The surface covered by this nanobody lies on a Sel1 domain protein repeat-containing protein from Bartonella australis. It runs from a loop near the amino terminus across helices bearing tyrosines, aliphatic side chains and several arginines. All structures here are computed, and every change in binding is a model's judgement of a predicted interface, not a measurement.

Target: MYDYGQGAAQDYPEAVKWYQLAAQQGHALAQHNLGIIHRDGLGAAQNYEAAYMWSIVSLSQQQNFRTLRLRDHVASQLSQKQIARAQKATQLCINSDYKNC

Starting nanobody: QVKLEESGGGLVQAGGSLRLSCAASGSTFSIQEIGWFRQAPGKEREFVADIELVARLIYYADSVKGRFTIYRDNYKNTVYLQMNSLKPEDTAVYYCNAYILITNTDYWGQGTQVTVSS

In silico complex, binder last:
């Protein structure tokens, strides 16, 4: 049994694969999880632009107060140019049915 | 599984204070967020306060900002809600909530009644 709290590094690569598959099928909660994973560097390098993009993709399908908080927090860490870039990435992701994210 | 046990509720006069406690046990290492919601009779459950444990972010509902303070005990899996300047509209059952990111699962306590009399 994996210890999610103390063995996180060895568990997160498998969890990320699972979330990516579910996110490609349009599952908003998996898209939210990828956002948190990128904001907090959980099994992936910290990346606020990716976290912002995934939060917007998730919100486009389902309102979620935790996803709104994620979006607002990472937006506070990004310049207007970075946000515009992440918004373009969001549109590409959605327009490709979540294949080009 | 995560188990949550609330305590500290009761009857208090308007303007008074109470401190709620939520003790978490079980698979607590996986908790991403822990905090409090409340439900008054005839109303939907509403957010009060919580803590994101990894990002160390704290959130409050607008209706309680400046009056309520959430904090945790680093040595015990316990989160507290200090409620000051209580108003009759704070009367509700208060529920502890723990959120597990990996499974997107919420765990809830049994609730503790807070009654604020005028």
């Amino acid at each position: 049994m994996y210890d999610y709290g103390q063995g996180a590094a060895q568990d997160y690569p498998e969890a990320v694969k699972w979330y990516q598959l579910a996110a490609q099928q349009g599952h908003a909660l998996a898209q939210h999880n990828l956002g948190i994973i990128h904001r907090d560097g959980l099994g992936a390098a910290q990346n606020y632009e990716a976290a912002y993009m995934w939060s917007i993709v998730s919100l486009s399908q389902q309102q979620n107060f935790r996803t709104l908080r994620l979006r607002d927090h990472v937006a506070s860490q990004l310049s207007q140019k970075q946000i515009a870039r992440a918004q373009k990435a969001t549109q590409l992701c959605i327009n490709s049915d979540y294949k080009n994210c | 599984q995560v188990k949550l046990e609330e305590s500290g509720g009761g009857l208090v006069q308007a303007g008074g204070s109470l401190r709620l406690s939520c003790a978490a046990s079980g698979s607590t290492f996986s908790i991403q967020e822990i905090g409090w919601f409340r439900q008054a009779p005839g109303k939907e459950r509403e957010f009060v306060a919580d803590i994101e444990l990894v990002a160390r972010l704290i959130y409050y509902a607008d209706s309680v900002k400046g009056r309520f303070t959430i904090y945790r005990d680093n040595y015990k899996n316990t989160v507290y809600l200090q409620m000051n300047s209580l108003k009759p509209e704070d009367t509700a059952v208060y529920y502890c909530n723990a959120y597990i990111l990996i499974t997107n699962t919420d765990y809830w306590g049994q609730g503790t009644q807070v009654t604020v009399s005028s």

Residues are numbered sequentially along each chain, not by an antibody convention. Every replacement is in the binder, and each trial is compared with the template, the best design so far.

The first trial, p.Tyr59Asn, replaces a CDR2 ring that rests against target Arg69. The variant ranks better and becomes the template. Asn59 still meets Arg69, while binder Glu52 gains a salt bridge to that arginine and binder Phe37 reaches target Phe65. The smaller side chain may let its neighbours settle closer in this setting.

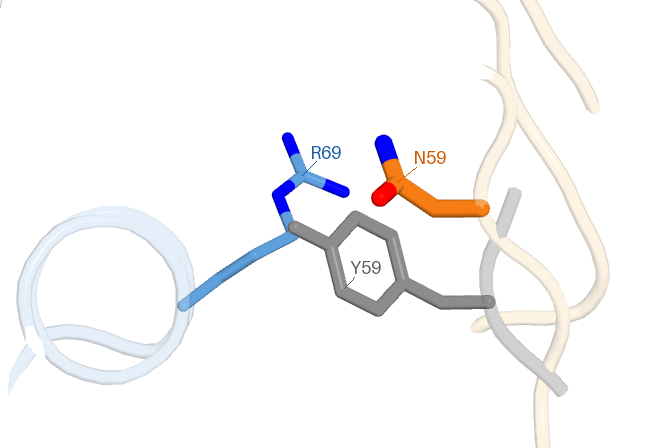
Binder p.Tyr59Asn beside target Arg69, with the old side chain gray, the new one orange and target residues blue. Only one of the repeated predictions is pictured each time, with dashes for its possible hydrogen bonds; some don't hold up in repeat predictions, and the text doesn't count them.

In CDR1, p.Phe29Ser is paired with p.Glu33Arg. Phe29 lies on target Gly7 and makes a backbone hydrogen bond with Gly5, while Glu33 forms salt bridges with target Arg66 and Arg69. Predicted binding is about the same, and the template stays. The pose shifts, Ser29 only grazes the loop, and Arg33 lies against Arg66 despite their like charges. Binder Asp50 now pairs with Arg66, perhaps offsetting the losses.

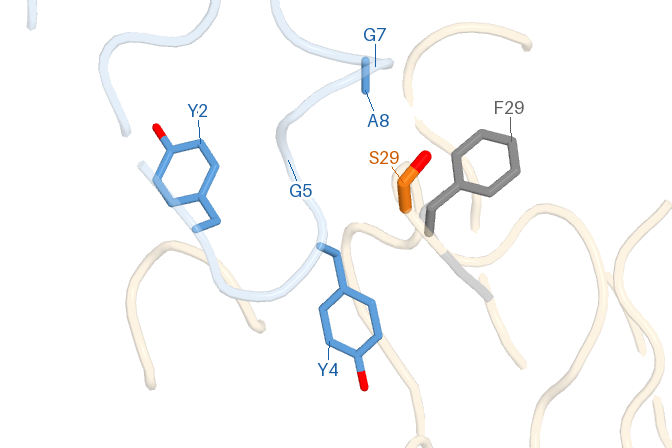
Binder p.Phe29Ser near target Tyr4, Gly5, Gly7 and Ala8.

With p.Asn59Trp, the amide touching target Arg69 becomes an indole. The calculation strongly disfavors it. Trp59 reaches both Arg69 and target His73, but binder Leu101 loses its backbone hydrogen bond to target Asn33, and binder Glu52 comes near the like-charged target Asp40. The large ring probably disturbs the fit elsewhere.

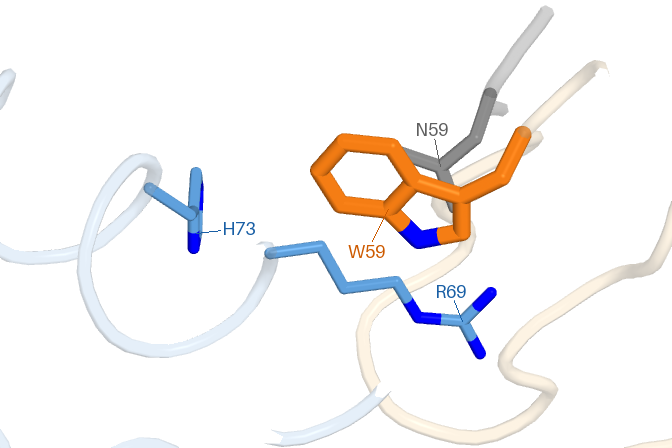
Binder p.Asn59Trp with target Arg69 and His73.

The next trial joins p.Ile34Thr, at a CDR1 position without steady target contact, to p.Asn104Asp in CDR3, where the amide touches target Leu29 and hydrogen-bonds to target Asn33. The pair ranks far worse, and the model cannot place the binder reliably. Aspartate lacks the amide's hydrogen-bond donor and threonine could weaken the nanobody's core, but the two effects cannot be separated.

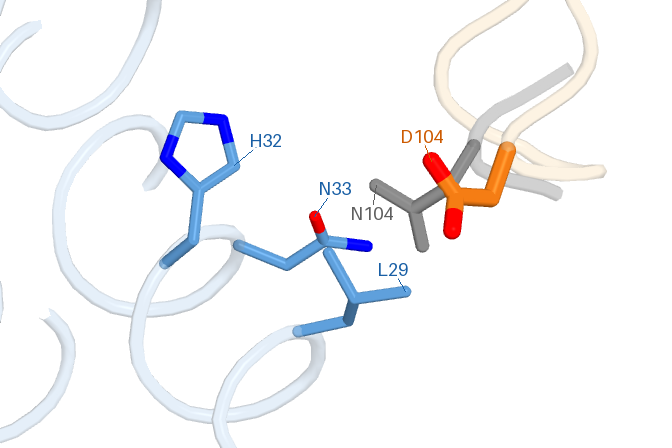
Binder p.Asn104Asp, laid onto the template's pose, near target Leu29, His32 and Asn33.

The replacement p.Tyr99Phe removes the hydroxyl from a CDR3 ring lying against target Arg66. Predicted binding is much weaker. Phe99 merely brushes target Asn33, and the backbone bonds from binder Leu101 to Asn33 and from binder Ile102 to target Tyr19 disappear, although Leu101 picks up Tyr19. The hydroxyl seems to help position the loop.

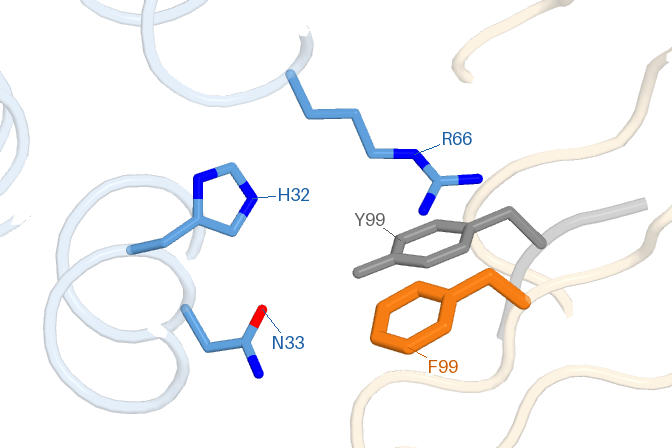
Binder p.Tyr99Phe among target His32, Asn33 and Arg66.

In CDR2, p.Glu52Asp shortens the acid bridging target Arg39 and Arg69, and p.Ala55Ser alters a residue at the fringe of target Arg39 and Asp40. The modelled interface deteriorates sharply. In a shifted pose, Asp52 keeps Arg39 but loses Arg69 and sits near Asp40, while Ser55 remains peripheral. Lost reach is a plausible cause, though the serine may contribute.

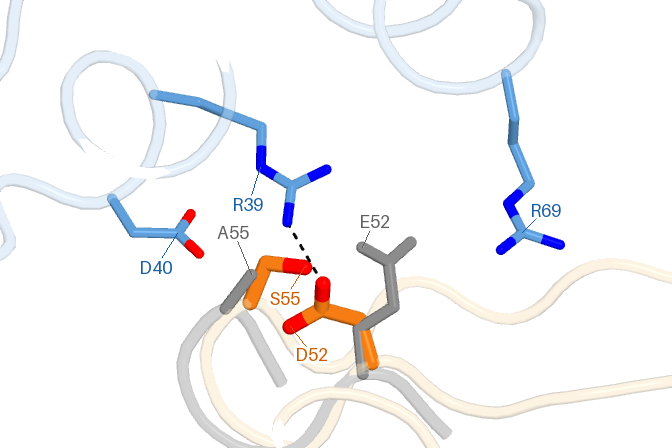
Binder p.Glu52Asp and p.Ala55Ser with target Arg39, Asp40 and Arg69.

Another trial combines p.Ile31Leu and p.Arg56Gln. Ile31 in CDR1 shares a backbone hydrogen bond with target Gly5, whereas Arg56 in CDR2 has no lasting partner on the target. Together they are predicted to diminish binding. Leu31 leans on target Tyr4 instead, Gln56 stays free, and binder Leu101 loses its hold on target Tyr12 and Asn33. Altered branching at position 31 may reshape CDR1, but it is not tested alone.

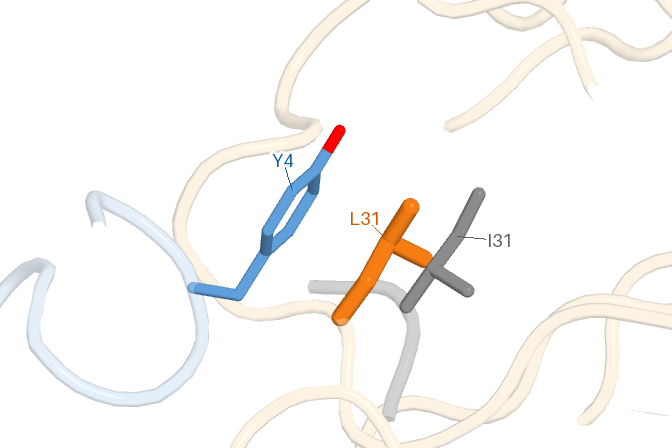
Binder p.Ile31Leu next to target Tyr4.

Acids enter through p.Thr28Asp, where the CDR1 threonine touches target Tyr4, and p.Asn97Asp, where the CDR3 amide hydrogen-bonds to target Arg66. This variant ranks far worse, with no dependable binding geometry. Either carboxylate might cost more to strip of water than it recovers in contacts, even near an arginine.

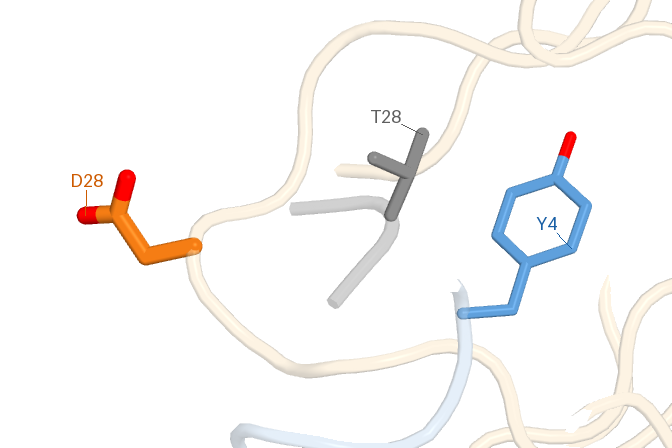
Binder p.Thr28Asp, laid onto the template's pose, beside target Tyr4.

Next come p.Ile34Phe, again at the CDR1 position lacking steady contact, and p.Leu57Glu, at a CDR2 leucine resting on target His73. The calculation heavily disfavors the combination and leaves its placement uncertain. A bulky ring could strain the nanobody's core, or the acid could spoil a nonpolar contact.

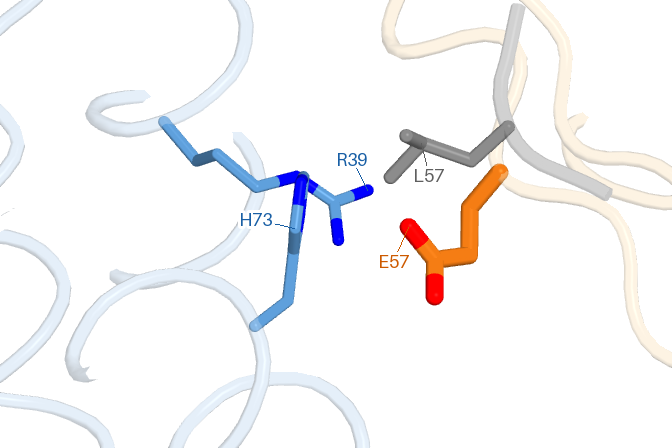
Binder p.Leu57Glu in relation to target Arg39 and His73.

The replacements p.Gln32His and p.Ile102Leu involve separate loops. Gln32 in CDR1 skims target Tyr12, Ile36, Asp40 and Leu42, while Ile102 in CDR3 contacts target Tyr12 and bonds through its backbone to Tyr19. The modelled interface improves, and both enter the template. Binder His32 settles on Ile36 and hydrogen-bonds to Asp40, and Leu102 keeps the earlier contacts while also lying against Tyr19. Each appears to fit its site more closely, so the credit is shared.

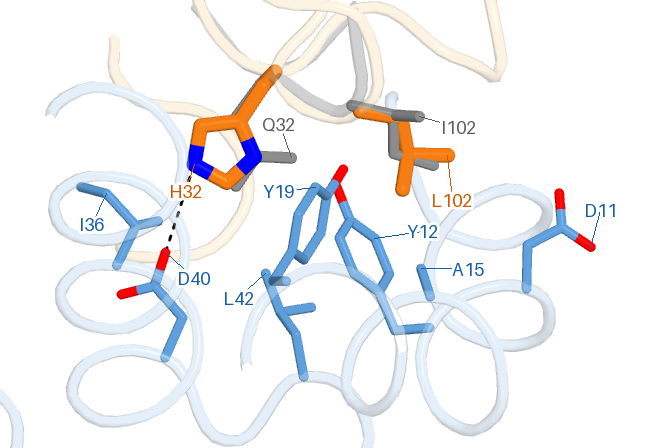
Binder p.Ile102Leu and p.Gln32His with target Tyr12, Tyr19, Ile36, Asp40 and Leu42.

The trial of p.Glu33Pro changes the CDR1 acid paired with target Arg66 and Arg69. Predicted binding is far weaker. Pro33 hardly reaches either arginine, and binder His32 leaves target Ile36. Since arginine was tolerated here in an earlier pair, lost charge is probably not the whole explanation. Proline's short reach and constrained backbone may matter more.

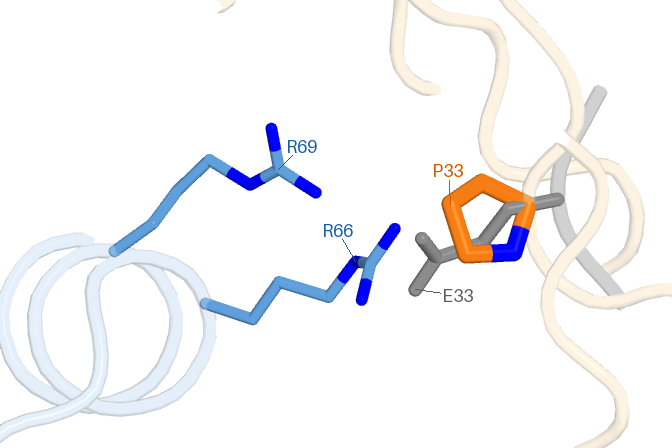
Binder p.Glu33Pro facing target Arg66 and Arg69.

In the present template, Thr28 has no steady target contact, and p.Thr28Ile makes it nonpolar. The ranking is essentially unchanged, so threonine stays. Ile28 just brushes target Tyr4, and binder His32 loses its contact with target Ile36. This edge position appears to offer little to a hydrophobic group.

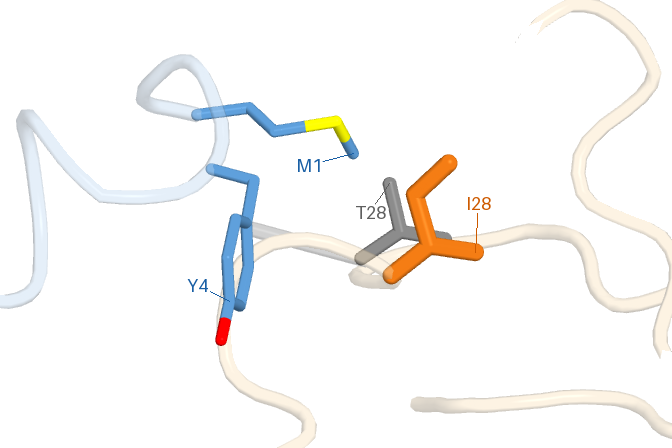
Binder p.Thr28Ile near target Met1 and Tyr4.

With p.Asn59Glu, an acid replaces the amide against target Arg69. The calculation strongly disfavors it and finds no trustworthy arrangement of the complex. Binder Glu33, Asp50 and Glu52 already gather around that arginine, so further negative charge may crowd them.

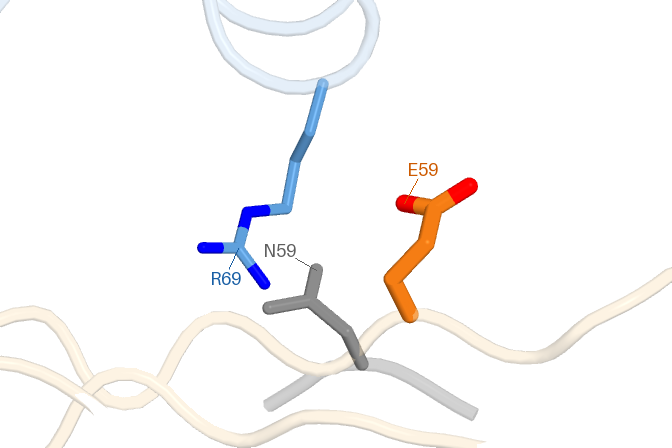
Binder p.Asn59Glu alongside target Arg69.

Polar groups are introduced by p.Val54Ser and p.Leu102Glu. Val54 in CDR2 touches target Asp40 and Leu42, and Leu102 lies against target Tyr12 and Tyr19. The modelled interface deteriorates greatly. Ser54 hydrogen-bonds to Asp40 and Glu102 retains the backbone bond to Tyr19, but the nonpolar contacts at both sites vanish. The added hydrogen bond seems a poor exchange for them.

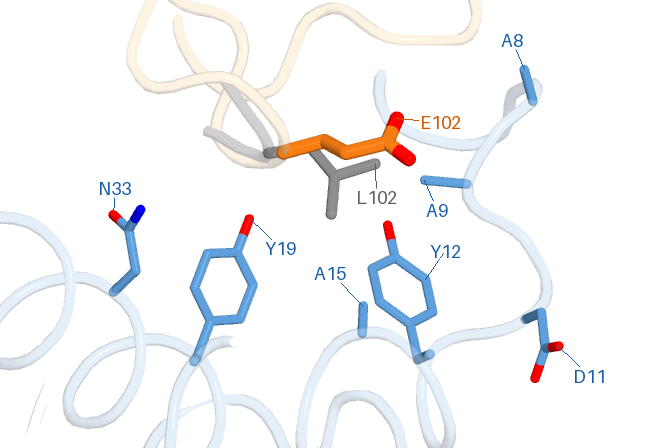
Binder p.Leu102Glu among target Asp11, Tyr12, Ala15 and Tyr19.

The replacement p.Tyr99Ser keeps a hydroxyl but removes the ring that meets target Arg66. It is predicted to diminish binding severely. Ser99 scarcely reaches Arg66, binder Leu101 loses target Asn33 and Ile36, and binder Leu102 no longer rests on the ring of target Tyr19. Taken with the phenylalanine result, this suggests that CDR3 needs the ring and hydroxyl together.

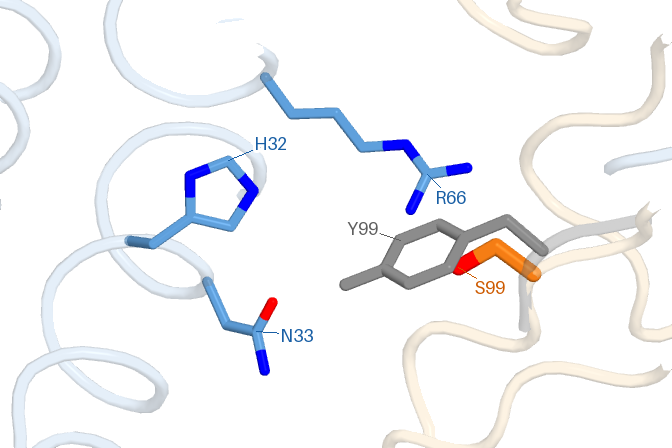
Binder p.Tyr99Ser with target His32, Asn33 and Arg66.

A further trial pairs p.Glu33Arg with p.Asn59Tyr, changing the acid that bridges target Arg66 and Arg69 and the amide that touches Arg69. Predicted binding is stronger, and this becomes the template. Arg33 lies along Arg66, close to both positive charges, and Tyr59 covers Arg69. Binder Asp50 gains a salt bridge to Arg66, framework Phe47 takes over target Phe65 from binder Phe37, and binder Ile31 bonds to the backbone of target Gly5. Arginines can stack when nearby acids balance their charge, which may apply here. Neither replacement is isolated, and the preference at position 59 appears to depend on its surroundings.

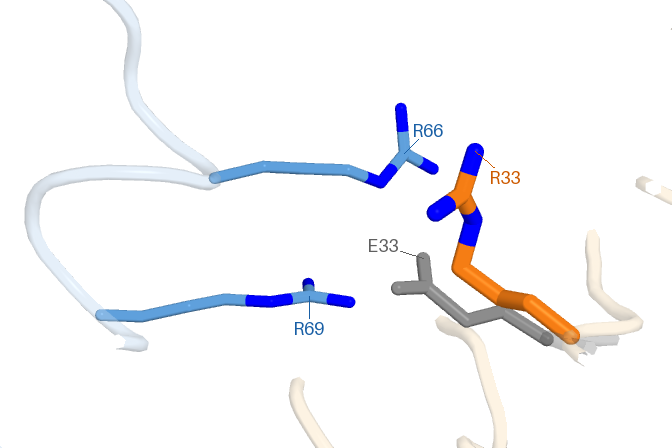
Binder p.Glu33Arg opposite target Arg66 and Arg69.

The replacements p.Arg33Glu and p.Leu102Ile restore starting residues where Arg33 lies against target Arg66 and Leu102 now touches target Asp11 and Tyr12. The variant ranks worse and is not kept. Glu33 recovers its salt bridges and Ile102 bonds through its backbone to target Tyr19, but the pose shifts. Binder Asp50 loses Arg66, Phe47 leaves target Phe65, and binder Phe29 loses its backbone bond to target Gly5. These wider losses probably outweigh the local gains.

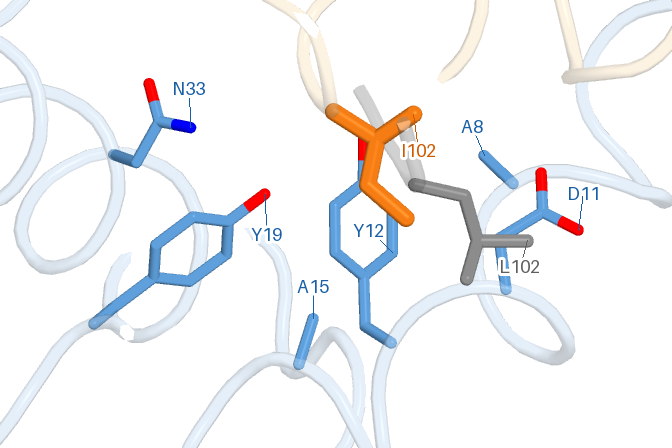
Binder p.Leu102Ile near target Asp11, Tyr12, Ala15 and Tyr19.

The best design overall carries p.Gln32His, p.Glu33Arg and p.Ile102Leu, with position 59 back at tyrosine. It ranks far better than the start, and its interface is predicted with confidence.

Final nanobody: QVKLEESGGGLVQAGGSLRLSCAASGSTFSIHRIGWFRQAPGKEREFVADIELVARLIYYADSVKGRFTIYRDNYKNTVYLQMNSLKPEDTAVYYCNAYILLTNTDYWGQGTQVTVSS

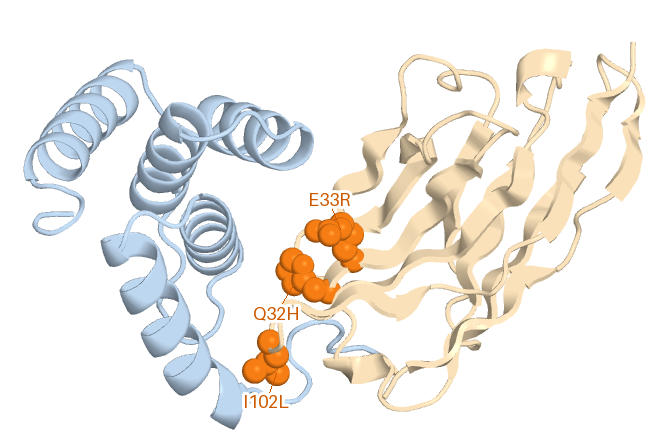
The final complex, with the target pale blue, the binder pale orange and side chains that differ from the start as orange spheres.

For this target, the predictions favor acids at binder positions 50 and 52, with Asp50 serving target Arg66 and Arg69, and the longer Glu52 spanning target Arg39 and Arg69. Within that network, position 33 can hold arginine, accompanied by Tyr59, while asparagine at 59 is favored in the starting context. In CDR3 they favor Tyr99, whose hydroxyl can reach target Asn33, and leucines at 101 and 102 against the surface around target Tyr12 and Tyr19. Binder His32 supplies a hydrogen bond to target Asp40, the backbones of Phe29 and Ile31 hold target Gly5, and nonpolar Phe47, Val54 and Leu57 cover target Phe65, Asp40 and His73 respectively.

The calculation disfavors proline at 33, tryptophan or glutamate at 59, and phenylalanine or serine at 99. Paired trials also caution against shortening Glu52, changing Ile34, or putting polar groups at 54, 57 and 102. Every variant with an extra acid at 28, 57, 59, 97, 102 or 104 ranks far worse, so the target's arginines are no general invitation to add negative charge.